A tryptophan, set on a strand near a phenylalanine and flanked by arginines, was the most distinctive residue of this site on a DUF3127 domain-containing protein from Prevotellaceae. The binder was an 85-residue minibinder. All structures and changes in binding described here were computed, not measured.

Target sequence: MIHIEGPIIKILPEKSGISQSGREWRERDVVIEHVTSLQYPKNIVVTFRGAQVDVVNQLGNGDAVGCDISIDTREWQGRWFNAVTGYNLMKLK

Starting binder: GKYEISDQPPFYDENKDVYLVGLKDKKTGEEFGTAAIVTVDKNGNPIKVRIASESEVHDVMFSSNMKKLESLPENVRKAAEEFLN

Modelled complex:
Amino acid sequence: MIHIEGPIIKILPEKSGISQSGREWRERDVVIEHVTSLQYPKNIVVTFRGAQVDVVNQLGNGDAVGCDISIDTREWQGRWFNAVTGYNLMKLK
Amino acid sequence: GKYEISDQPPFYDENKDVYLVGLKDKKTGEEFGTAAIVTVDKNGNPIKVRIASESEVHDVMFSSNMKKLESLPENVRKAAEEFLN
Repeated sequence: MIHIEGPIIKILPEKSGISQSGREWRERDVVIEHVTSLQYPKNIVVTFRGAQVDVVNQLGNGDAVGCDISIDTREWQGRWFNAVTGYNLMKLK
Repeated sequence: GKYEISDQPPFYDENKDVYLVGLKDKKTGEEFGTAAIVTVDKNGNPIKVRIASESEVHDVMFSSNMKKLESLPENVRKAAEEFLN
């Protein structure tokens, strides 16, 4: 996994439900400025799932955070899609 | 209609009770990025069919409870075919 740090730019609405097999699921996307630059800032959208959503729900825009990310890529019909999943989310002091 | 169901393996997202169904343009044979979403109820019965948006495709592809299938259930296939007709 890759470690990233930076301020939260935006927290998107929580998504949740119960799957057809009865499994509860929760997720929440967070936009993090993982490269802080006056000229060329870089943002990444990170999906937090399950218990990590409780950590996200205690945070706000502008909070400095750290987390580990896993990047998954999947192909469908000749198109390549990326998703970023976050772990070990913590507010930095 | 413009589309028919492609030979690509379909996907099922257990979190949202949706099937992702690849489509093929009847005239050109092109499959690039075109899909339908079939929503089912808790008994597996189709209740809604629509052309998938790019974000809906992404959501299914990365659902935490997604399954790649060898083929569609017959009732789901029929619902998609009726929509495309």

That tryptophan was the target's Trp76, and the binder's Phe11, Leu20, Ala35, Val57 and Met61 gathered around it. A binder helix laid His58 and Phe62 against the target's Phe81 and Ala83, while a binder loop carrying Glu14, Asn15 and Lys16 met the target's Gln20, Ser21 and Trp25. Each design was made from, and compared with, the best so far, called the parent.

Swapping in N15F and G33V gave a weaker predicted binder. In the parent, Asn15 lay against the target's Trp25 and shared a backbone hydrogen bond with it, and Gly33 had one with the target's Gln77. The new complex could not be modelled reliably, so the fate of those contacts and each swap's role stayed uncertain.

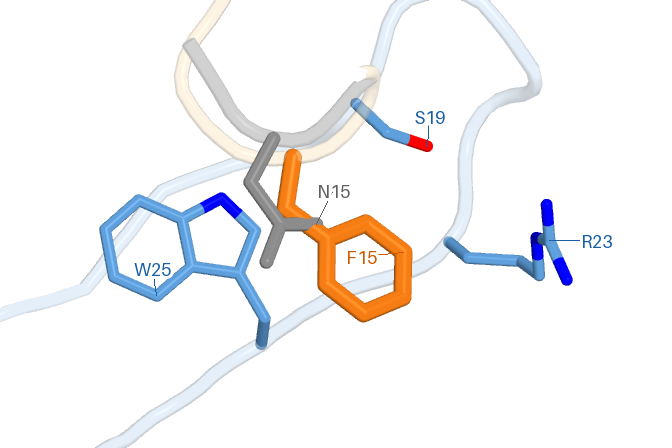
N15F near the target's Ser19, Arg23 and Trp25, with the old side chain gray, the new one orange and target residues blue. Each close-up shows one of several predicted models, with close polar atoms joined by dashes; the text goes by what most predictions agree on, which may be fewer bonds.

G33Q with K42P was expected to leave binding about as it was. The binder's Gln33 leaned on the target's Arg79 instead of bonding to Gln77, and Pro42 preserved a backbone hydrogen bond to the target's Gln20. The exchange may have been roughly even, and the parent stayed.

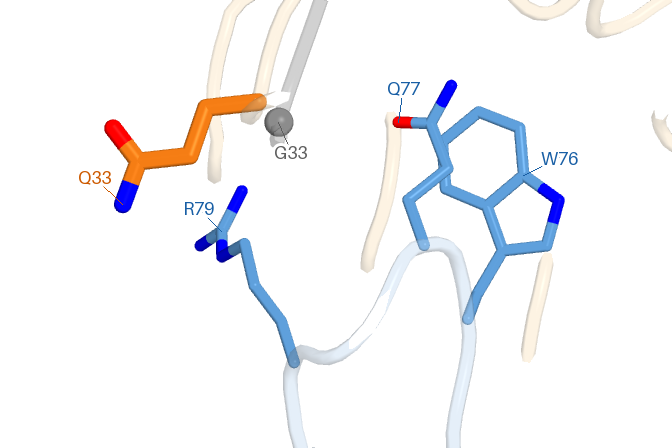
G33Q beside the target's Trp76, Gln77 and Arg79.

With E54I and F62R, predicted binding moved downward. The binder's Glu54 had formed a salt bridge with the target's Arg79, and Phe62 had nestled among the target's Asp72, Arg74, Phe81, Asn82 and Ala83. Isoleucine cannot pair with a charge, and arginine might be repelled by Arg74, but without a trustworthy model these explanations remained tentative.

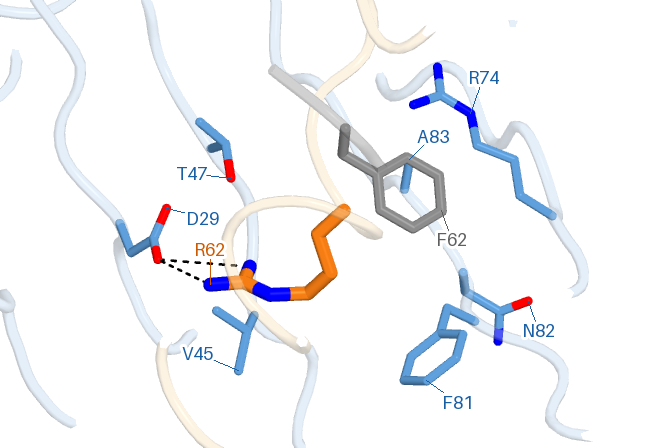
F62R among target residues including Arg74, Phe81, Asn82 and Ala83.

For the K16R and E31P design, computed affinity increased. The binder's Lys16 had rested on the target's Trp25, near the like charge of its Lys15. Arg16 kept that packing and added a salt bridge to the target's Glu27, plausibly helped by its longer reach and broad charged tip. Pro31, like the glutamate before it, only grazed the target's Gln77. Both swaps were carried forward.

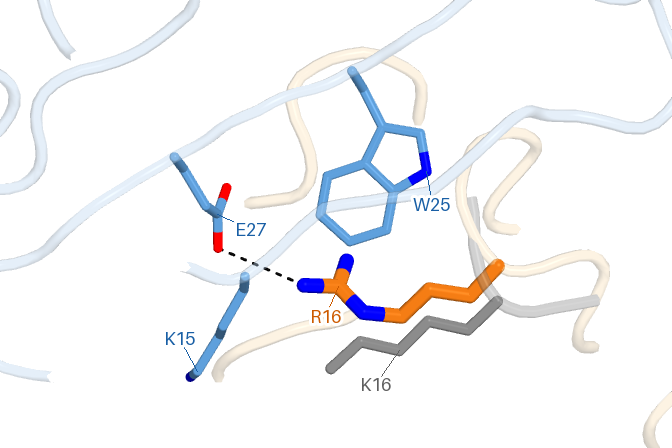
K16R with the target's Lys15, Trp25 and Glu27.

Engineering in N15Y and D59E made the binder a far looser partner in the prediction. Tyr15 retained the contacts with the target's Trp25 and hydrogen-bonded to its Arg23, while Glu59 kept a salt bridge to the target's Lys15. Elsewhere, the binder's Glu14 lost its salt bridge to Arg23, and backbone bonds to the target's Gln20 and Gln77 disappeared. The cost may therefore have been indirect.

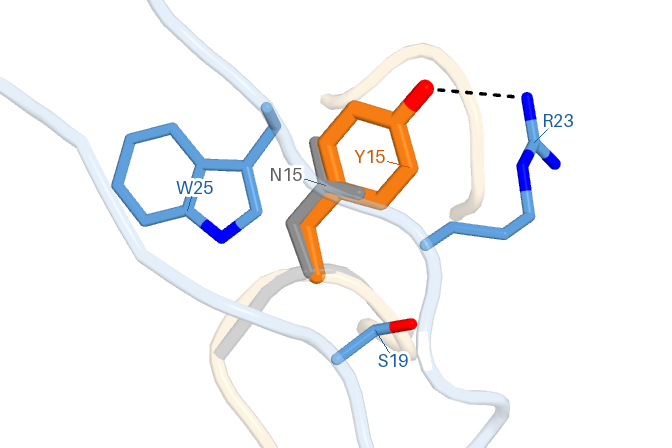
N15Y near the target's Ser19, Arg23 and Trp25.

Swapping in R16D and P31I weakened modelled binding. The binder's Asp16 scarcely reached the target's Trp25 and had no salt bridge to Glu27, as one would expect of a short, acidic side chain. Ile31 gained a backbone hydrogen bond to the target's Gln77, which apparently did not compensate.

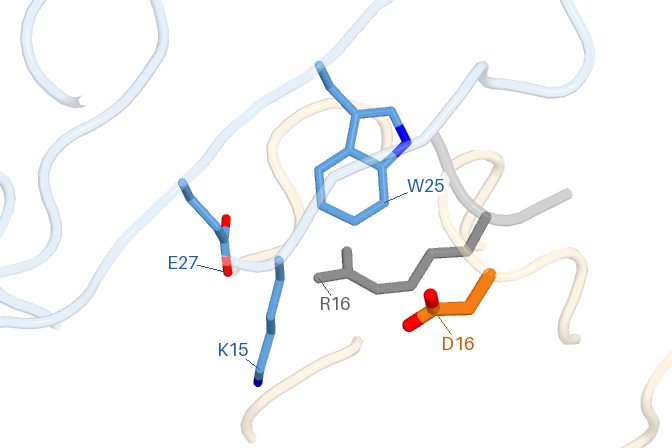
R16D with the target's Lys15, Trp25 and Glu27.

A35I with N65K was expected to weaken binding. Both positions kept their target partners, Trp76 for residue 35 and Arg23 for residue 65, but the binder's Val57 came away from Trp76. The branched isoleucine may have crowded the group around that ring, or lysine may have sat poorly beside a positive arginine.

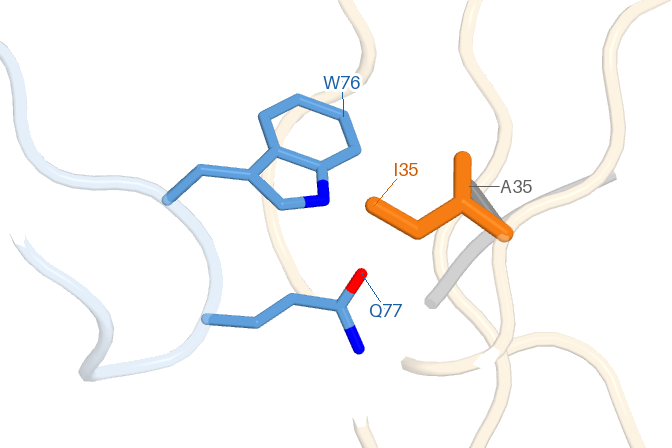
A35I beside the target's Trp76 and Gln77.

With G33A and V40M, predicted binding moved upward. Neither new residue held a steady contact, whereas Gly33 and Val40 had made backbone hydrogen bonds to the target's Arg79 and Gln20, respectively. The binder's Glu14, however, traded its salt bridge with the target's Arg23 for packing on Gln20 and hydrogen bonds to the backbones of Gln20 and Ser21. A better-seated loop was one possible explanation. This design became the parent.

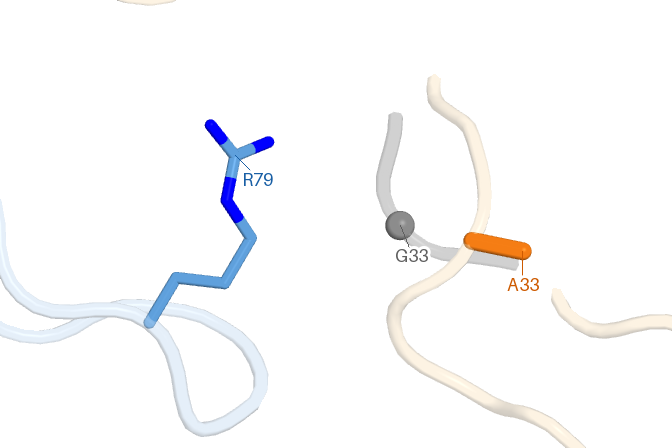
G33A near the target's Arg79.

For the Y12F and I47L design, computed affinity decreased. The binder's Phe12 packed against the target's Gln20, which tyrosine had only brushed, and residue 47 had no lasting contact in either form. The binder's Glu14 lost its hydrogen bonds to the target's Ser21, suggesting that even conservative swaps could unsettle that loop.

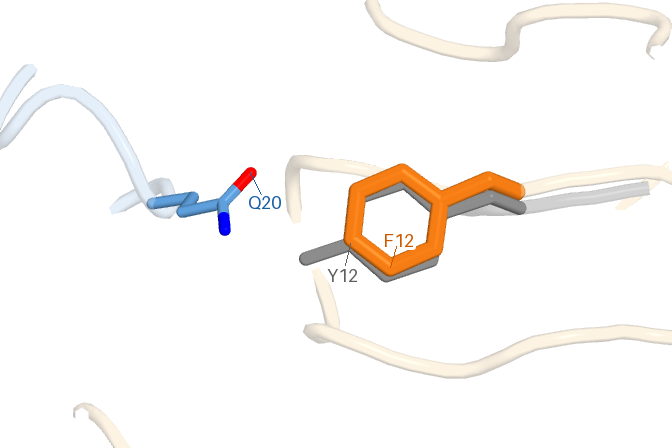
Y12F beside the target's Gln20.

Engineering in F62Q alone produced a looser predicted partner. The binder's Gln62 retained the backbone hydrogen bond to the target's Arg49 and the contact with Ala83, but let go of Asp72, Arg74, Phe81 and Asn82. A slim, polar side chain apparently could not cover the surface that the flat ring had.

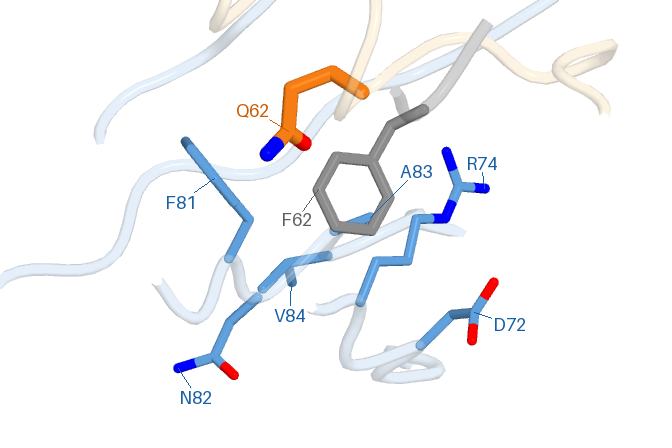
F62Q among the target's Asp72, Arg74, Phe81, Asn82 and Ala83.

Swapping in R16K by itself left a weaker predicted binder. Lysine still lay on the target's Trp25, but the salt bridge to Glu27 was gone. Because the binder's Pro31 stayed in place, this reversal isolated the value of arginine: a positive charge alone was not enough to match it.

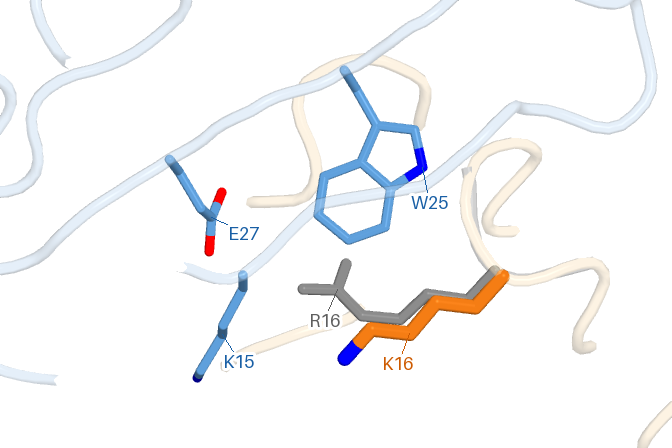
R16K with the target's Lys15, Trp25 and Glu27.

N15W with N65W was expected to weaken binding greatly. The binder's Trp15 touched the target's Trp25 and Arg49 but lacked the backbone hydrogen bond to Trp25. Its Trp65 packed against the target's Arg23, which asparagine had only skimmed. The binder's Glu14 also lost its backbone pairing and packing with the target's Gln20, so the added bulk may have displaced the loop.

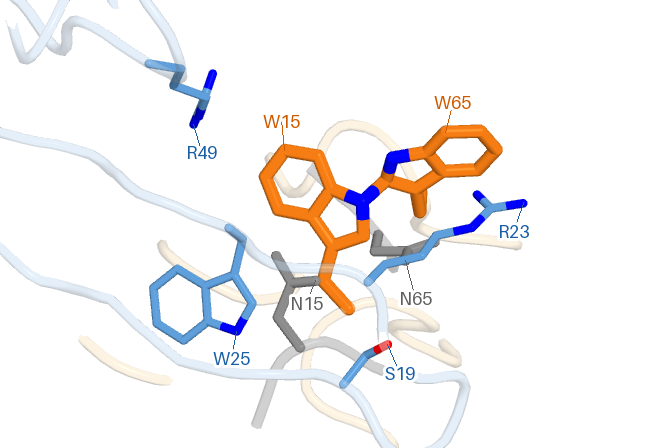
N15W and N65W near the target's Ser19, Arg23, Trp25 and Arg49.

With Q8Y and F62W, predicted binding showed no clear movement. The binder's Trp62 covered much the same patch as phenylalanine, adding the target's Thr73 and replacing packing on Phe81 and Asn82 with a hydrogen bond to the Phe81 backbone. Tyr8 reached the target's Trp76 as well as Gln77. The larger ring seemed tolerated at position 62, at least in this pairing, but neither swap was kept.

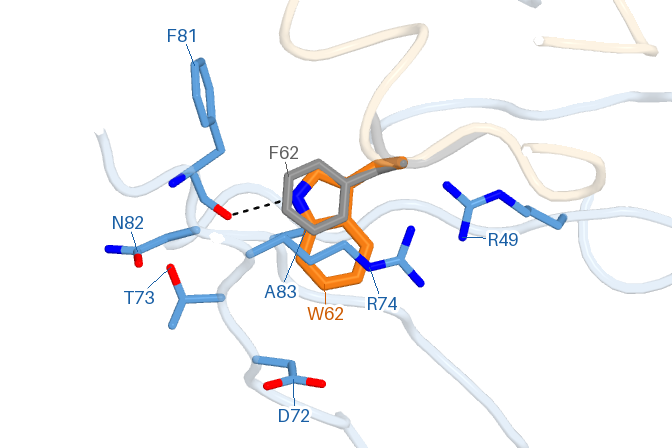
F62W among target residues including Asp72, Thr73, Arg74, Phe81 and Ala83.

For the N15S and F62Y design, computed affinity fell sharply. Ser15 preserved the contacts with the target's Trp25. Tyr62 still lay on the target's Phe81 and Ala83 but left Asp72, Arg74 and Asn82, and the binder's Ser6, Gln8 and Pro9 lost contacts around the target's Trp76 and Gln77. The added hydroxyl may have fitted poorly, although serine's share could not be separated.

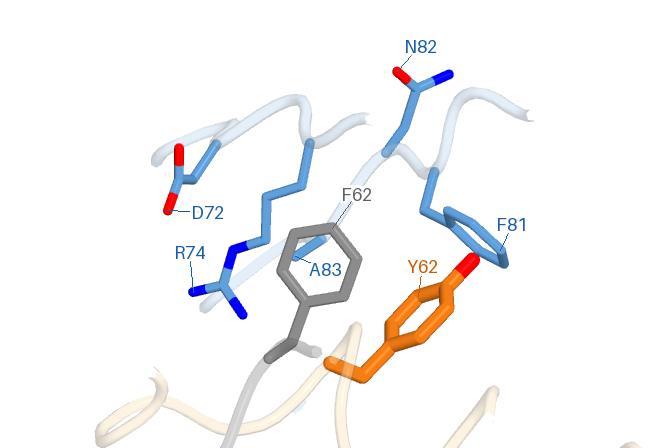
F62Y among the target's Asp72, Arg74, Phe81, Asn82 and Ala83.

Engineering in E14D and D59P gave the target a looser modelled partner. The binder's Asp14 kept the contacts with the target's Gln20 and Ser21 and added a hydrogen bond to Ser19. Pro59 gave up the salt bridge to the target's Lys15. Since proline also tends to disrupt helices, it was the likelier cause.

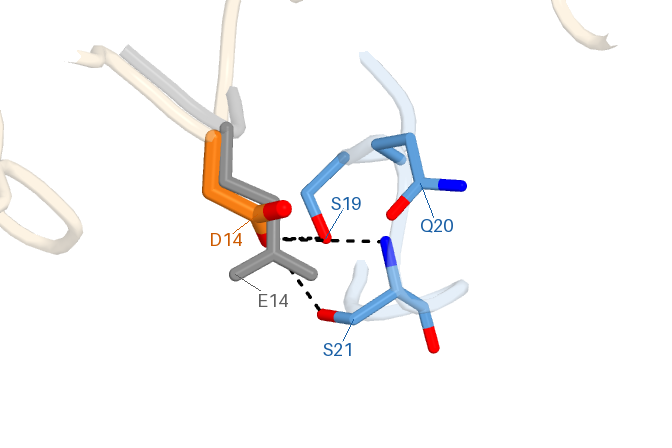
E14D beside the target's Ser19, Gln20 and Ser21.

Swapping in L23I yielded a stronger predicted binder. This binder strand residue made the same backbone hydrogen bond to the target's Gln77 before and after. Elsewhere, the binder's Gln8 gained packing on Trp76 and a bond to the Gln77 backbone, and its Pro31 settled against Gln77, although its Pro9 and Val57 lost contacts with the target's Trp76 and Phe81, respectively. Isoleucine's branching close to the backbone may have repositioned its neighbours. The swap was carried forward.

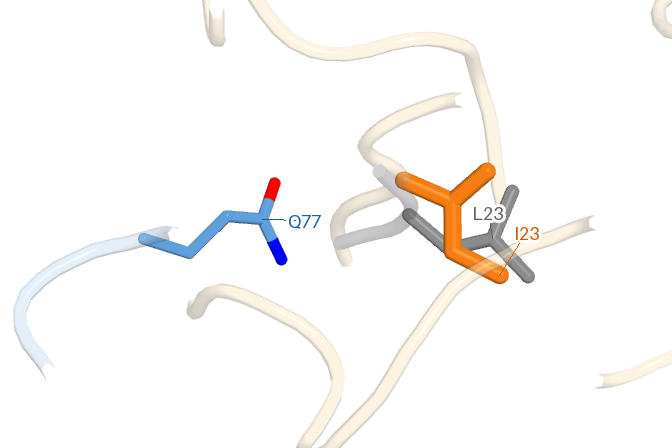
L23I near the target's Gln77.

N15D with R16K was expected to weaken binding. The binder's Asp15 held the same contacts with the target's Trp25 as asparagine had, while Lys16 again failed to pair with the target's Glu27. The result agreed with R16K alone and so said little about aspartate.

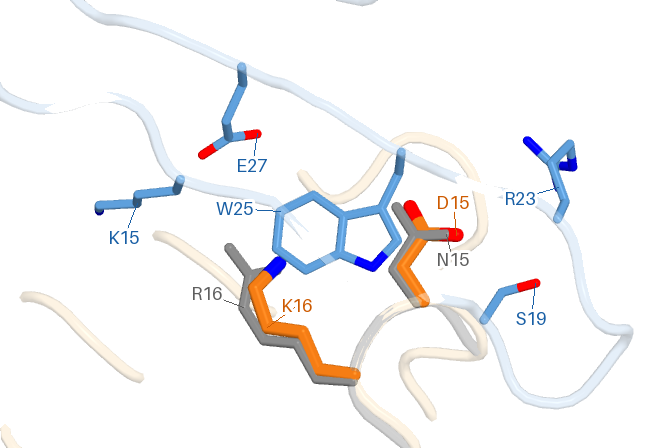
N15D and R16K with the target's Lys15, Ser19, Arg23, Trp25 and Glu27.

The best design overall carried K16R, L23I, E31P, G33A and V40M. Its interface was modelled with confidence, and its predicted binding was far better than that of the start.

Final binder: GKYEISDQPPFYDENRDVYLVGIKDKKTGEPFATAAIVTMDKNGNPIKVRIASESEVHDVMFSSNMKKLESLPENVRKAAEEFLN

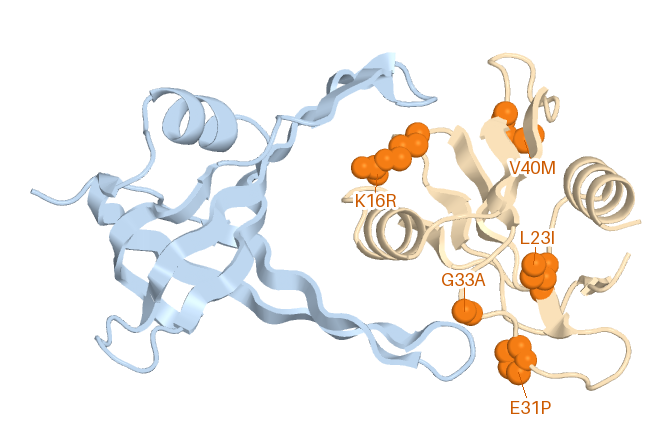
The whole final complex, with the target pale blue, the binder pale orange and side chains that differ from the start as orange spheres.

The predictions favored a binder that surrounded the target's Trp76 with nonpolar side chains, namely Phe11, Leu20, Ala35, Val57 and Met61, and that had isoleucine rather than leucine at position 23. At binder position 62 they favored a broad ring across the target's Arg74, Phe81 and Ala83: phenylalanine, or possibly tryptophan. At position 16 they favored arginine, which both lay on the target's Trp25 and paired with its Glu27. The best design also retained Glu14 and Asn15 for hydrogen bonding, His58 against the target's Phe81, and the acidic Glu54 and Asp59 opposite the target's Arg79 and Lys15.

The clearest things to avoid in the binder were glutamine at 62 and lysine at 16, each tested alone. Paired swaps argued less directly against arginine or tyrosine at 62, aspartate at 16, extra bulk at 35, proline in the helix at 59, and replacing Asn15, since every design that did so was predicted to bind more weakly.